# Reshaping a nanobody against a ribosomal subunit interface protein

A phenylalanine on a helix, with small nonpolar residues nearby and charged side chains around it, marked the site studied here. The target was a ribosomal subunit interface protein from Alphaproteobacteria, possibly a single domain of it, and the binder was a nanobody. All structures and outcomes below were computed, and none was tested by experiment.

Target sequence: MQVILHNHDAVHGFESAQEFAEDVLGRALKGKSDKLTRVEIWISDENSHKGGADDKRCSMEAHPKGRKPVGVKNFAADIPAAIRGAATKLSHALEHELRK

Starting nanobody: QVQLVESGGGLVQTGGSLRLSCAASGRTSSIYWMGWFRQAPGKEREFVSSILWSDGYTFYANSVKGRFTISRDNAKNTVYLQMNSLKAEDTAVYYCAAITTSSLRYSSSSKYGYWGQGTQVTVSS

A model of the two together, with the target as the first chain:
């Protein structure tokens, strides 16, 4: 399973989020990662909720072998929480998809 | 400014256990990561373990996975390293360190801005 982090311009100071994301996904997708070719990740600073604090977005798209992609998104107050929450949602969505 | 004080080092036989403690004081609300590094004589300082202070998510070097456990007590501003199944290769000075900036490079010693003075762990056969 390859982890591809698309993090070009919105996340200054998080140049090494690759290591963090790989560890988080490795744990969250244990037992599922051999059924995937890759997981793609997008992180952005979203102002989608006025007055709120949860403006960091993490989107993930898993690519199961021989099946259509599975996508999730998560908002949180900081980037680590956004990544962890997205990984959890992805694990649950993959369980559901792989059960079909 | 953050101050870090390690304790719990000592001499132990192969296969034994030790628990290290690191108490943080000062501007502890600025702590983002607390971690452990170690340095054996003639070797470079290496990453052992780190914990994300906000929610307790943990990371380990491959050489210690399954044997060492990092944990925290937020009320005491203290991080612990439980070391089990100790080997001669674990002999080193163990340093507590803290990151107070928003960095996810938890294994890079250059990102840790505050360091304790170290505590010696010696594992004899």
């Amino acid at each position: 399973m390859q982890v591809i982090l698309h993090n070009h311009d919105a996340v200054h100071g998080f140049e090494s989020a690759q290591e963090f994301a790989e560890d988080v996904l490795g744990r969250a997708l244990k037992g599922k990662s051999d059924k995937l070719t890759r997981v793609e990740i997008w992180i952005s600073d979203e102002n989608s909720h006025k007055g709120g604090a949860d403006d960091k977005r993490c989107s993930m798209e898993a690519h199961p072998k021989g099946r259509k992609p599975v996508g999730v998104k998560n908002f949180a107050a900081d980037i680590p929480a956004a990544i962890r929450g997205a990984a959890t949602k992805l694990s649950h969505a993959l369980e559901h998809e792989l059960r079909k | 400014q953050v101050q870090l004080v390690e304790s719990g080092g000592g001499l132990v036989q192969t296969g034994g256990s030790l628990r290290l403690s690191c108490a943080a004081s000062g501007r502890t609300s600025s702590i983002y990561w607390m971690g452990w590094f170690r340095q054996a004589p003639g070797k470079e300082r290496e990453f052992v373990s780190s914990i994300l202070w906000s929610d307790g998510y943990t990371f380990y070097a491959n050489s210690v996975k399954g044997r060492f456990t990092i944990s925290r007590d937020n009320a005491k501003n203290t991080v612990y390293l439980q070391m089990n199944s100790l080997k001669a290769e674990d002999t080193a000075v163990y340093y507590c360190a803290a990151i107070t900036t928003s960095s996810l490079r938890y294994s890079s010693s250059s990102k840790y801005g505050y360091w304790g003075q170290g505590t010696q762990v010696t594992v004899s056969s």

Residues are numbered sequentially along each chain rather than by an antibody convention. In the starting model, the target's phenylalanine, F20, met binder W33 from CDR1, F59 from CDR2 and L104 from CDR3. Binder D55 formed a salt bridge with target R84, and binder S107 hydrogen-bonded to target E19. Each mutant was built from, and compared with, the best design at that point, called the reference. All substitutions were in the binder.

## S103→N and S107→W

With S103→N and S107→W in CDR3, the modelled interface improved, and the mutant became the reference. S107's hydrogen bond to target E19 gave way to a tryptophan lying against both E19 and F20, while binder R105 gained a salt bridge to E19. Position 103 stayed peripheral, brushing target S16 instead of G13. Better burial of F20 was a plausible cause, but the substitutions were not separated, and CDR2 contacts also rearranged.

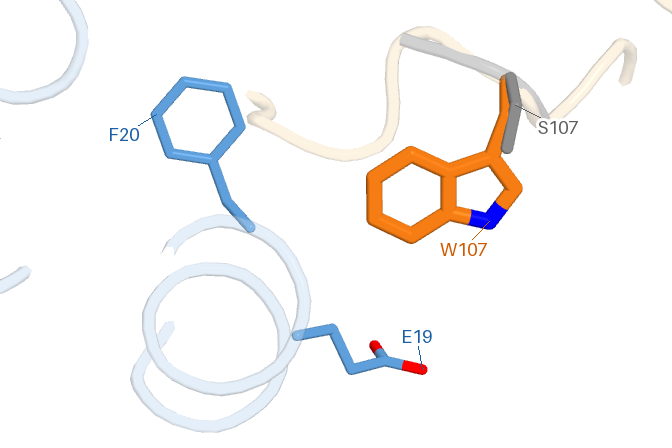
S107→W beside target E19 and F20, with the old binder laid onto the new pose; the old side chain is gray, the new one orange and target residues blue. Each close-up shows one of several predicted models, with close polar atoms joined by dashes; only those that persist from model to model count as bonds in the text.

## L104→Y and Y106→S

The CDR3 pair L104→Y and Y106→S gave a far poorer predicted binder, with no reliable docking position. L104 had nestled among target S16, A17, F20 and P80, where tyrosine may have been too bulky. Y106 had covered target F20 and D23 and hydrogen-bonded to D23 and R27, a span beyond serine's reach. Either change could have been responsible.

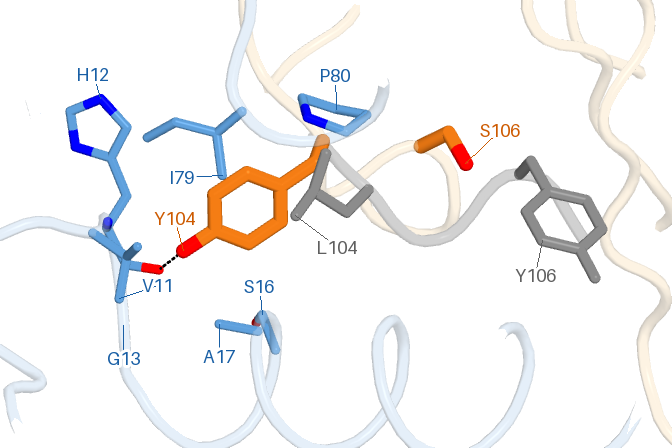
L104→Y and Y106→S, with target H12, S16, A17, I79 and P80 among the residues drawn.

## F59→D and N103→D

Combining F59→D in CDR2 with N103→D in CDR3 made the modelled interface deteriorate sharply, leaving its placement uncertain. F59 had rested against target F20, V24, R27 and R84. Despite those arginines, aspartate probably made a poor replacement for a ring covering nonpolar surface. N103 had only grazed target S16, though its new charge may also have mattered.

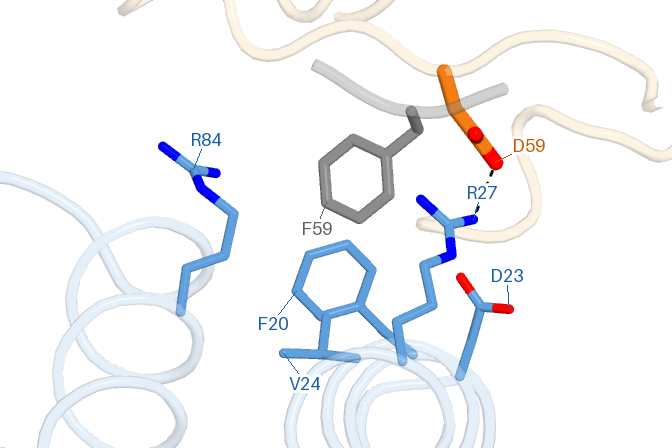
F59→D with target F20, D23, V24, R27 and R84.

## S54→T and K111→S

The mutant carrying S54→T in CDR2 and K111→S in CDR3 outperformed the reference in silico and replaced it. Threonine preserved serine's hydrogen bond to target D78, and position 111 made no lasting contact in either form. Binder F59 actually lost touch with target V24, so the contacts did not explain the gain.

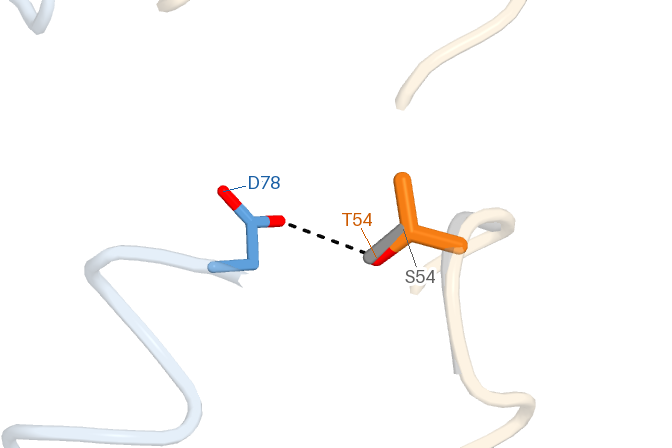
S54→T beside target D78, with the old binder laid onto the new pose.

## T54→K

On its own, T54→K produced a poorer predicted binder and was dropped. Lysine might seem a natural partner for target D78, but it found no steady contact, and threonine's hydrogen bond disappeared. The salt bridge from binder D55 to target R84 also broke, with D55 now close to the like-charged D78. A short hydroxyl side chain apparently suited this spot better than a long, flexible cation.

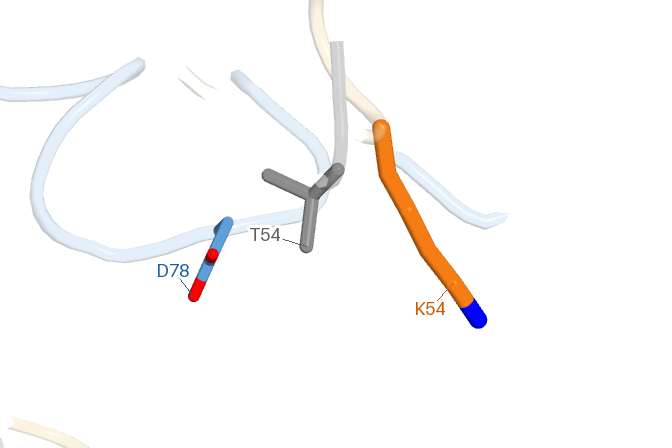
T54→K beside target D78.

## N103→S and W107→S

Restoring the original serines through N103→S and W107→S made the mutant underperform badly in silico. In this reference, N103 had hydrogen-bonded to target E15, and W107 had stretched across target E19, F20 and D23. The serines offered only a light touch on target G13 and a hydrogen bond to E19, and binder Y32 and T54 lost their bonds to target D78. The reversal supported the pair's value without dividing the credit.

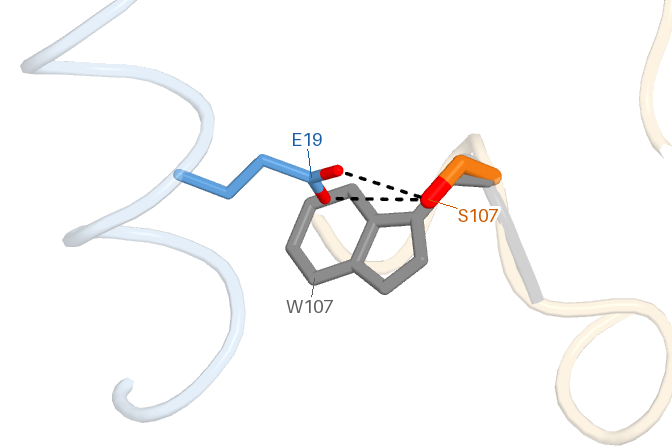
W107→S beside target E19, with the old binder laid onto the new pose.

## Y32→K

The single CDR1 substitution Y32→K yielded a better predicted binder, which became the reference. Tyrosine had touched target F14 and hydrogen-bonded to D78, whereas lysine held no steady contact. However, binder L52 and D55 now reached target A81, and T54 pressed against D78. Removing the ring may have let CDR2 settle closer, and a positive charge near D78 may have helped from a distance.

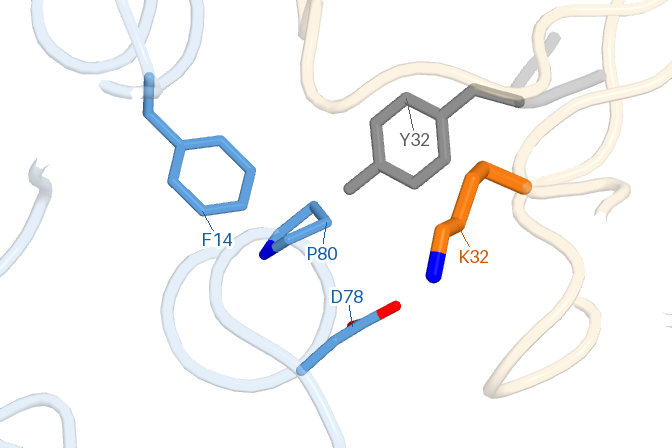
Y32→K with target F14, D78 and P80.

## K32→Y and G113→A

When K32→Y was paired with G113→A in CDR3, the modelled interface deteriorated, so the reference stood. The returning tyrosine only skimmed target D78 and P80, and position 113 stayed clear of the target. Binder L52 left target A81, T54 lost its close fit against D78, and L104 lost a backbone hydrogen bond to target S16. This was consistent with tyrosine hindering CDR2's approach.

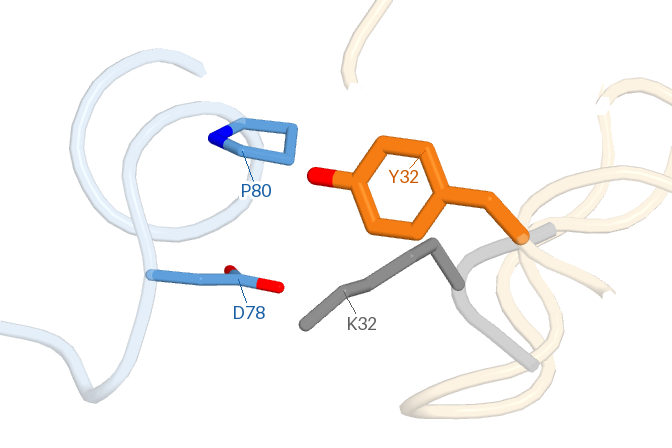
K32→Y with target D78 and P80.

## W33→F and G113→A

With W33→F in CDR1 and G113→A in CDR3, the mutant outperformed the reference in silico, and both were carried forward. Tryptophan had contacted target F20, while the smaller phenylalanine reached both F20 and P80. Binder L52, T54 and S102 gained contact with target R84, A81 and H12 respectively, although D55 left A81 and F59 left R84. A snugger ring was a reasonable explanation, but A113, still away from the target, could have contributed indirectly.

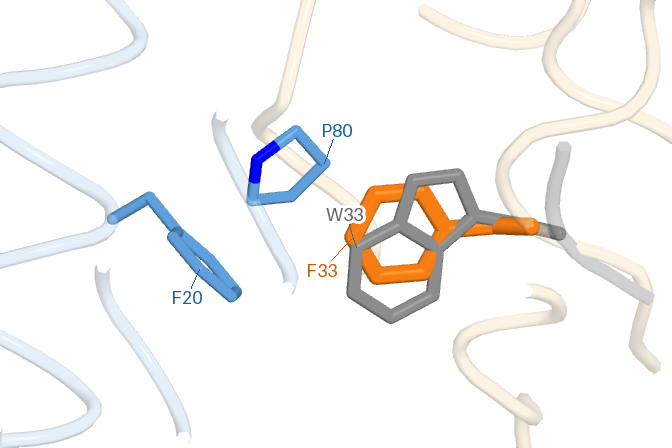
W33→F with target F20 and P80.

## F59→L and L104→N

Together, F59→L and L104→N gave a much poorer predicted binder that could not be placed with confidence. Leucine offered less flat surface than F59 had presented to target F20, V24 and R27. Asparagine resembles L104 in size, but its polar amide was probably ill suited to target A17, F20 and P80.

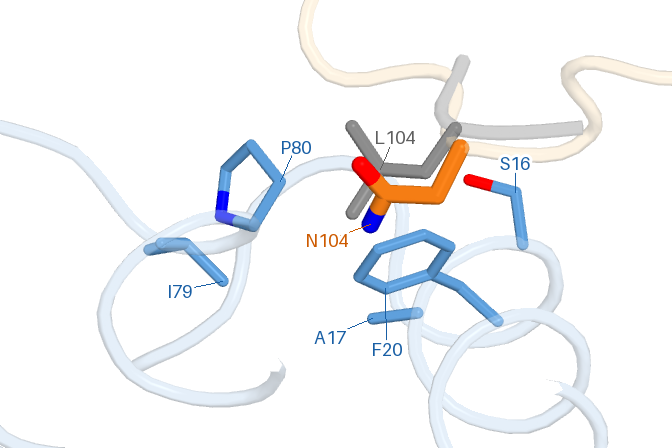
L104→N among target S16, A17, F20, I79 and P80, with the mutant laid onto the earlier pose.

## K32→E and D55→A

After K32→E in CDR1 and D55→A in CDR2, the modelled interface deteriorated severely, and no dependable pose remained. Alanine could not reproduce D55's salt bridge with target R84. K32 had lain just within reach of target D78, which glutamate might repel. The two electrostatic effects could not be separated.

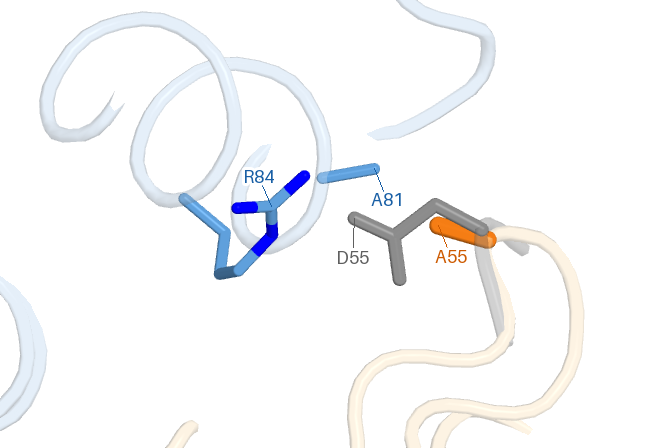
D55→A near target A81 and R84, with the mutant laid onto the earlier pose.

## Y57→F and Y106→R

The mutant with Y57→F in CDR2 and Y106→R in CDR3 underperformed heavily in silico, without a credible bound arrangement. Y57 had leaned on target R84, which phenylalanine could in principle also do. Suspicion therefore fell more on position 106: arginine might pair with target D23, but it removed a ring from F20 and would bring positive charge near R27.

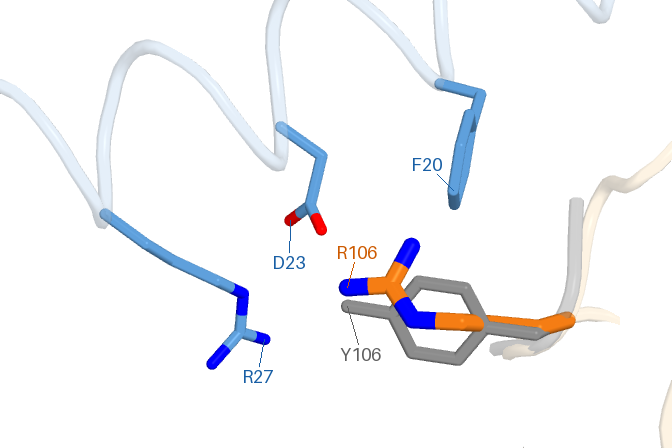
Y106→R near target F20, D23 and R27, with the mutant laid onto the earlier pose.

## T54→S and Y106→L

A far poorer predicted binder resulted from T54→S and Y106→L. Serine kept the hydrogen bond to target D78 but lost threonine's snug contact with D78 and A81. The binder shifted, and L106 lay against target F14, S16 and F20, without tyrosine's bonds to D23 and R27. Binder F33 also left target F20. Tyrosine's hydroxyl may have helped fix the binder's orientation.

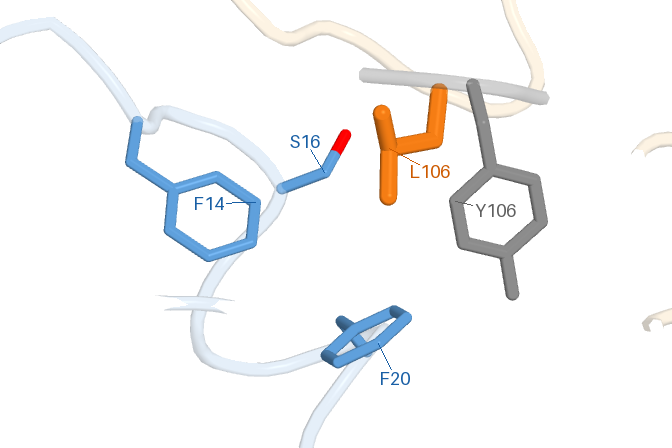
Y106→L with target F14, S16 and F20, with the old binder laid onto the new pose.

## Y57→D and W107→D

Introducing Y57→D and W107→D caused a steep deterioration of the modelled interface and left the pose unresolved. The rings had covered target R84 and target E19, F20 and D23, respectively. Aspartate at 107 probably both uncovered F20 and faced repulsion from the two acidic residues.

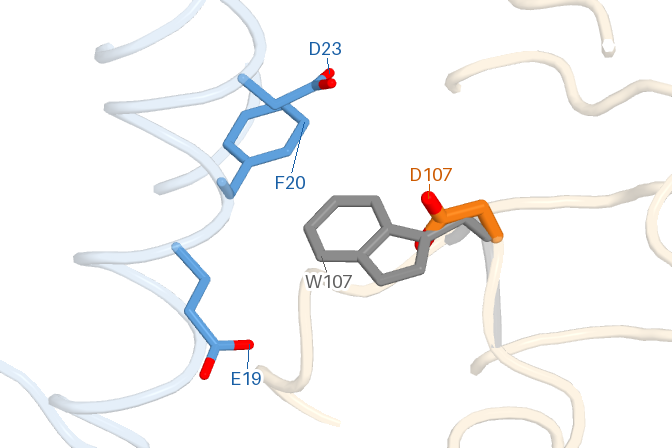
W107→D near target E19, F20 and D23, with the mutant laid onto the earlier pose.

## L52→I

The CDR2 substitution L52→I performed about as well as the reference in silico and was not adopted. Isoleucine met the same target residues, P80, A81 and R84, while binder D55 took over from T54 in touching A81. This patch seemed to accept either branching pattern in an aliphatic side chain of this size.

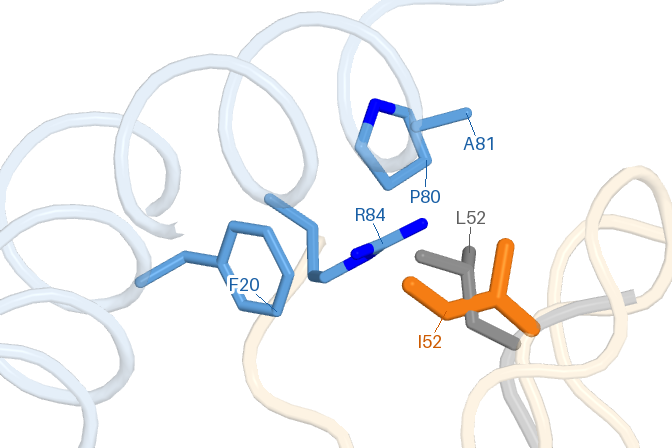
L52→I with target F20, P80, A81 and R84.

## F33→Y and L52→F

Enlarging two side chains through F33→Y and L52→F made a much poorer predicted binder. Y33 only grazed target F20 and P80, where phenylalanine had fitted closely. F52 kept target P80 but exchanged A81 and R84 for D78, and binder S102 lost its contacts with target H12 and S16. Crowding around P80 was a plausible cause.

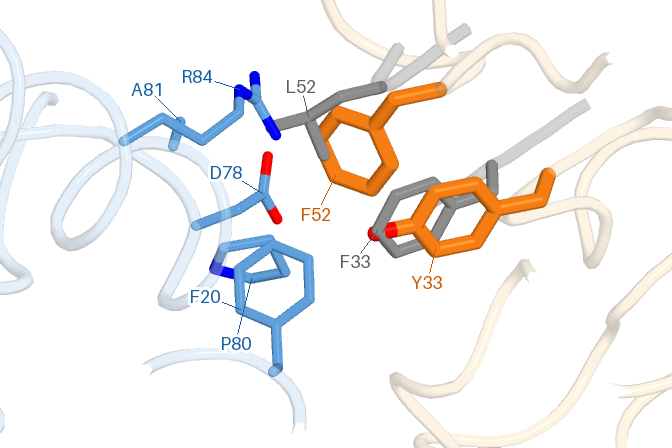
F33→Y and L52→F with target F20, D78, P80, A81 and R84.

## Y57→D and N103→S

With Y57→D and N103→S, the mutant underperformed by a wide margin in silico. D57 still touched target R84 but formed no salt bridge, and S103 brushed target S16 as asparagine had. Elsewhere, binder F33, L52 and T54 lost target P80, R84 and A81 respectively. The interface appeared to loosen, though the contacts did not reveal which substitution caused this.

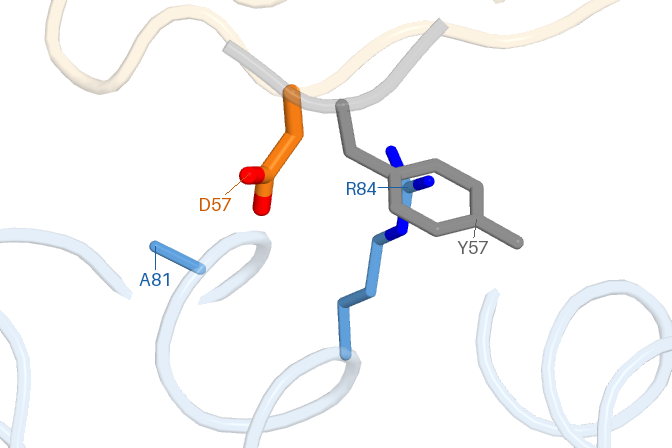
Y57→D with target A81 and R84.

## S102→E and N103→T

The modelled interface deteriorated greatly with the adjacent CDR3 substitutions S102→E and N103→T. Glutamate stayed against target H12, but the backbone hydrogen bond from position 102 to target S16 was lost, and T103 remained marginal. Binder F33 and F59 also lost target P80 and R27 respectively. The longer, charged side chain or the β-branched threonine may have distorted the loop.

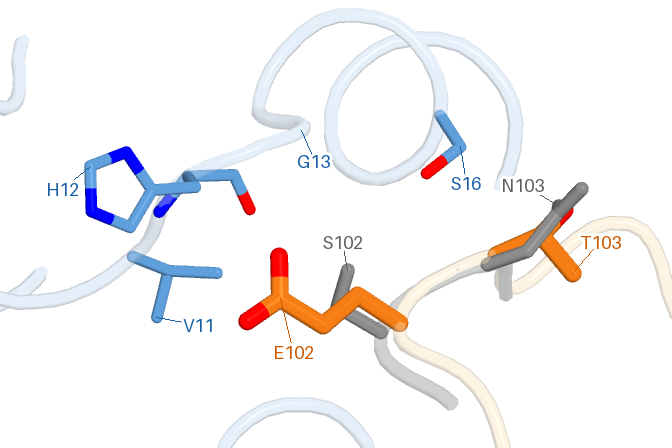
S102→E and N103→T with target V11, H12, G13 and S16.

## D55→N and W107→R

Pairing D55→N with W107→R gave a far poorer predicted binder, with no trustworthy placement. Asparagine lacked the charge for D55's salt bridge to target R84. Arginine at 107 could in principle have complemented target E19 and D23, but it probably could not replace tryptophan's broad cover over F20.

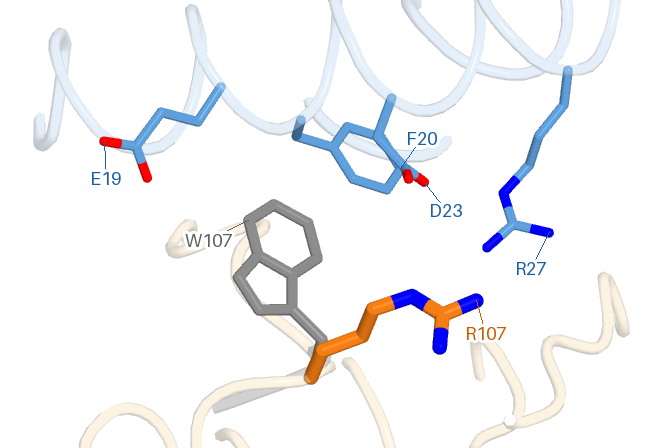
W107→R near target E19, F20, D23 and R27, with the mutant laid onto the earlier pose.

## The resulting design

The best design was the reference established by W33→F and G113→A. It carried Y32→K, W33→F, S54→T, S103→N, S107→W, K111→S and G113→A, had a confidently modelled interface, and was a far better predicted binder than the starting nanobody.

Final nanobody: QVQLVESGGGLVQTGGSLRLSCAASGRTSSIKFMGWFRQAPGKEREFVSSILWTDGYTFYANSVKGRFTISRDNAKNTVYLQMNSLKAEDTAVYYCAAITTSNLRYWSSSSYAYWGQGTQVTVSS

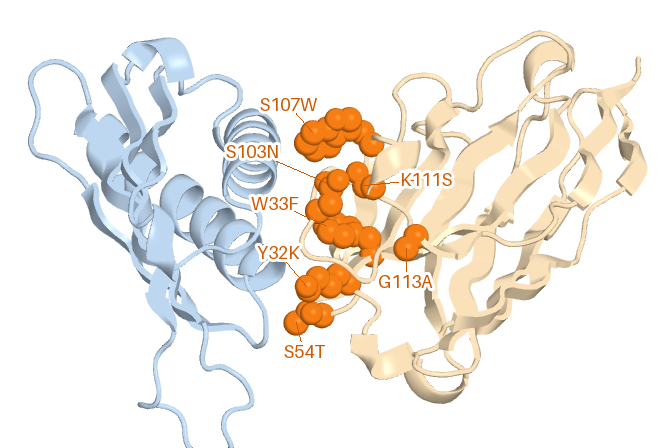
The final complex, with the target pale blue, the binder pale orange and side chains that differ from the start shown as orange spheres.

## What the predictions favored at this site

The predictions favored enclosing target F20 with nonpolar side chains: binder F33, F59, L104, Y106 and W107. Phenylalanine suited positions 33 and 59, leucine fitted the space by target A17 and P80, and tryptophan at 107 spanned target E19 to D23. Tyrosine at 106 combined a ring for F20 with hydrogen bonds to target D23 and R27.

Around target P80, A81 and R84, the models favored leucine or isoleucine at binder position 52 and retained tyrosine at 57. Polar anchors bordered this core: binder T54 with target D78, D55 with R84, R105 with E19, and the backbones of S102 and L104 with S16. Lysine was preferred to tyrosine at position 32 despite making little direct contact.

The changes to avoid were replacing interface rings with small or charged residues, adding bulk near target P80, altering L104's size or polarity, neutralizing D55, and placing lysine at 54. Most of these were tested only in pairs, so their individual costs remained inferences. Overall, the predictions favored close nonpolar fit and well-placed polar bonds over simply setting opposite charges near each other.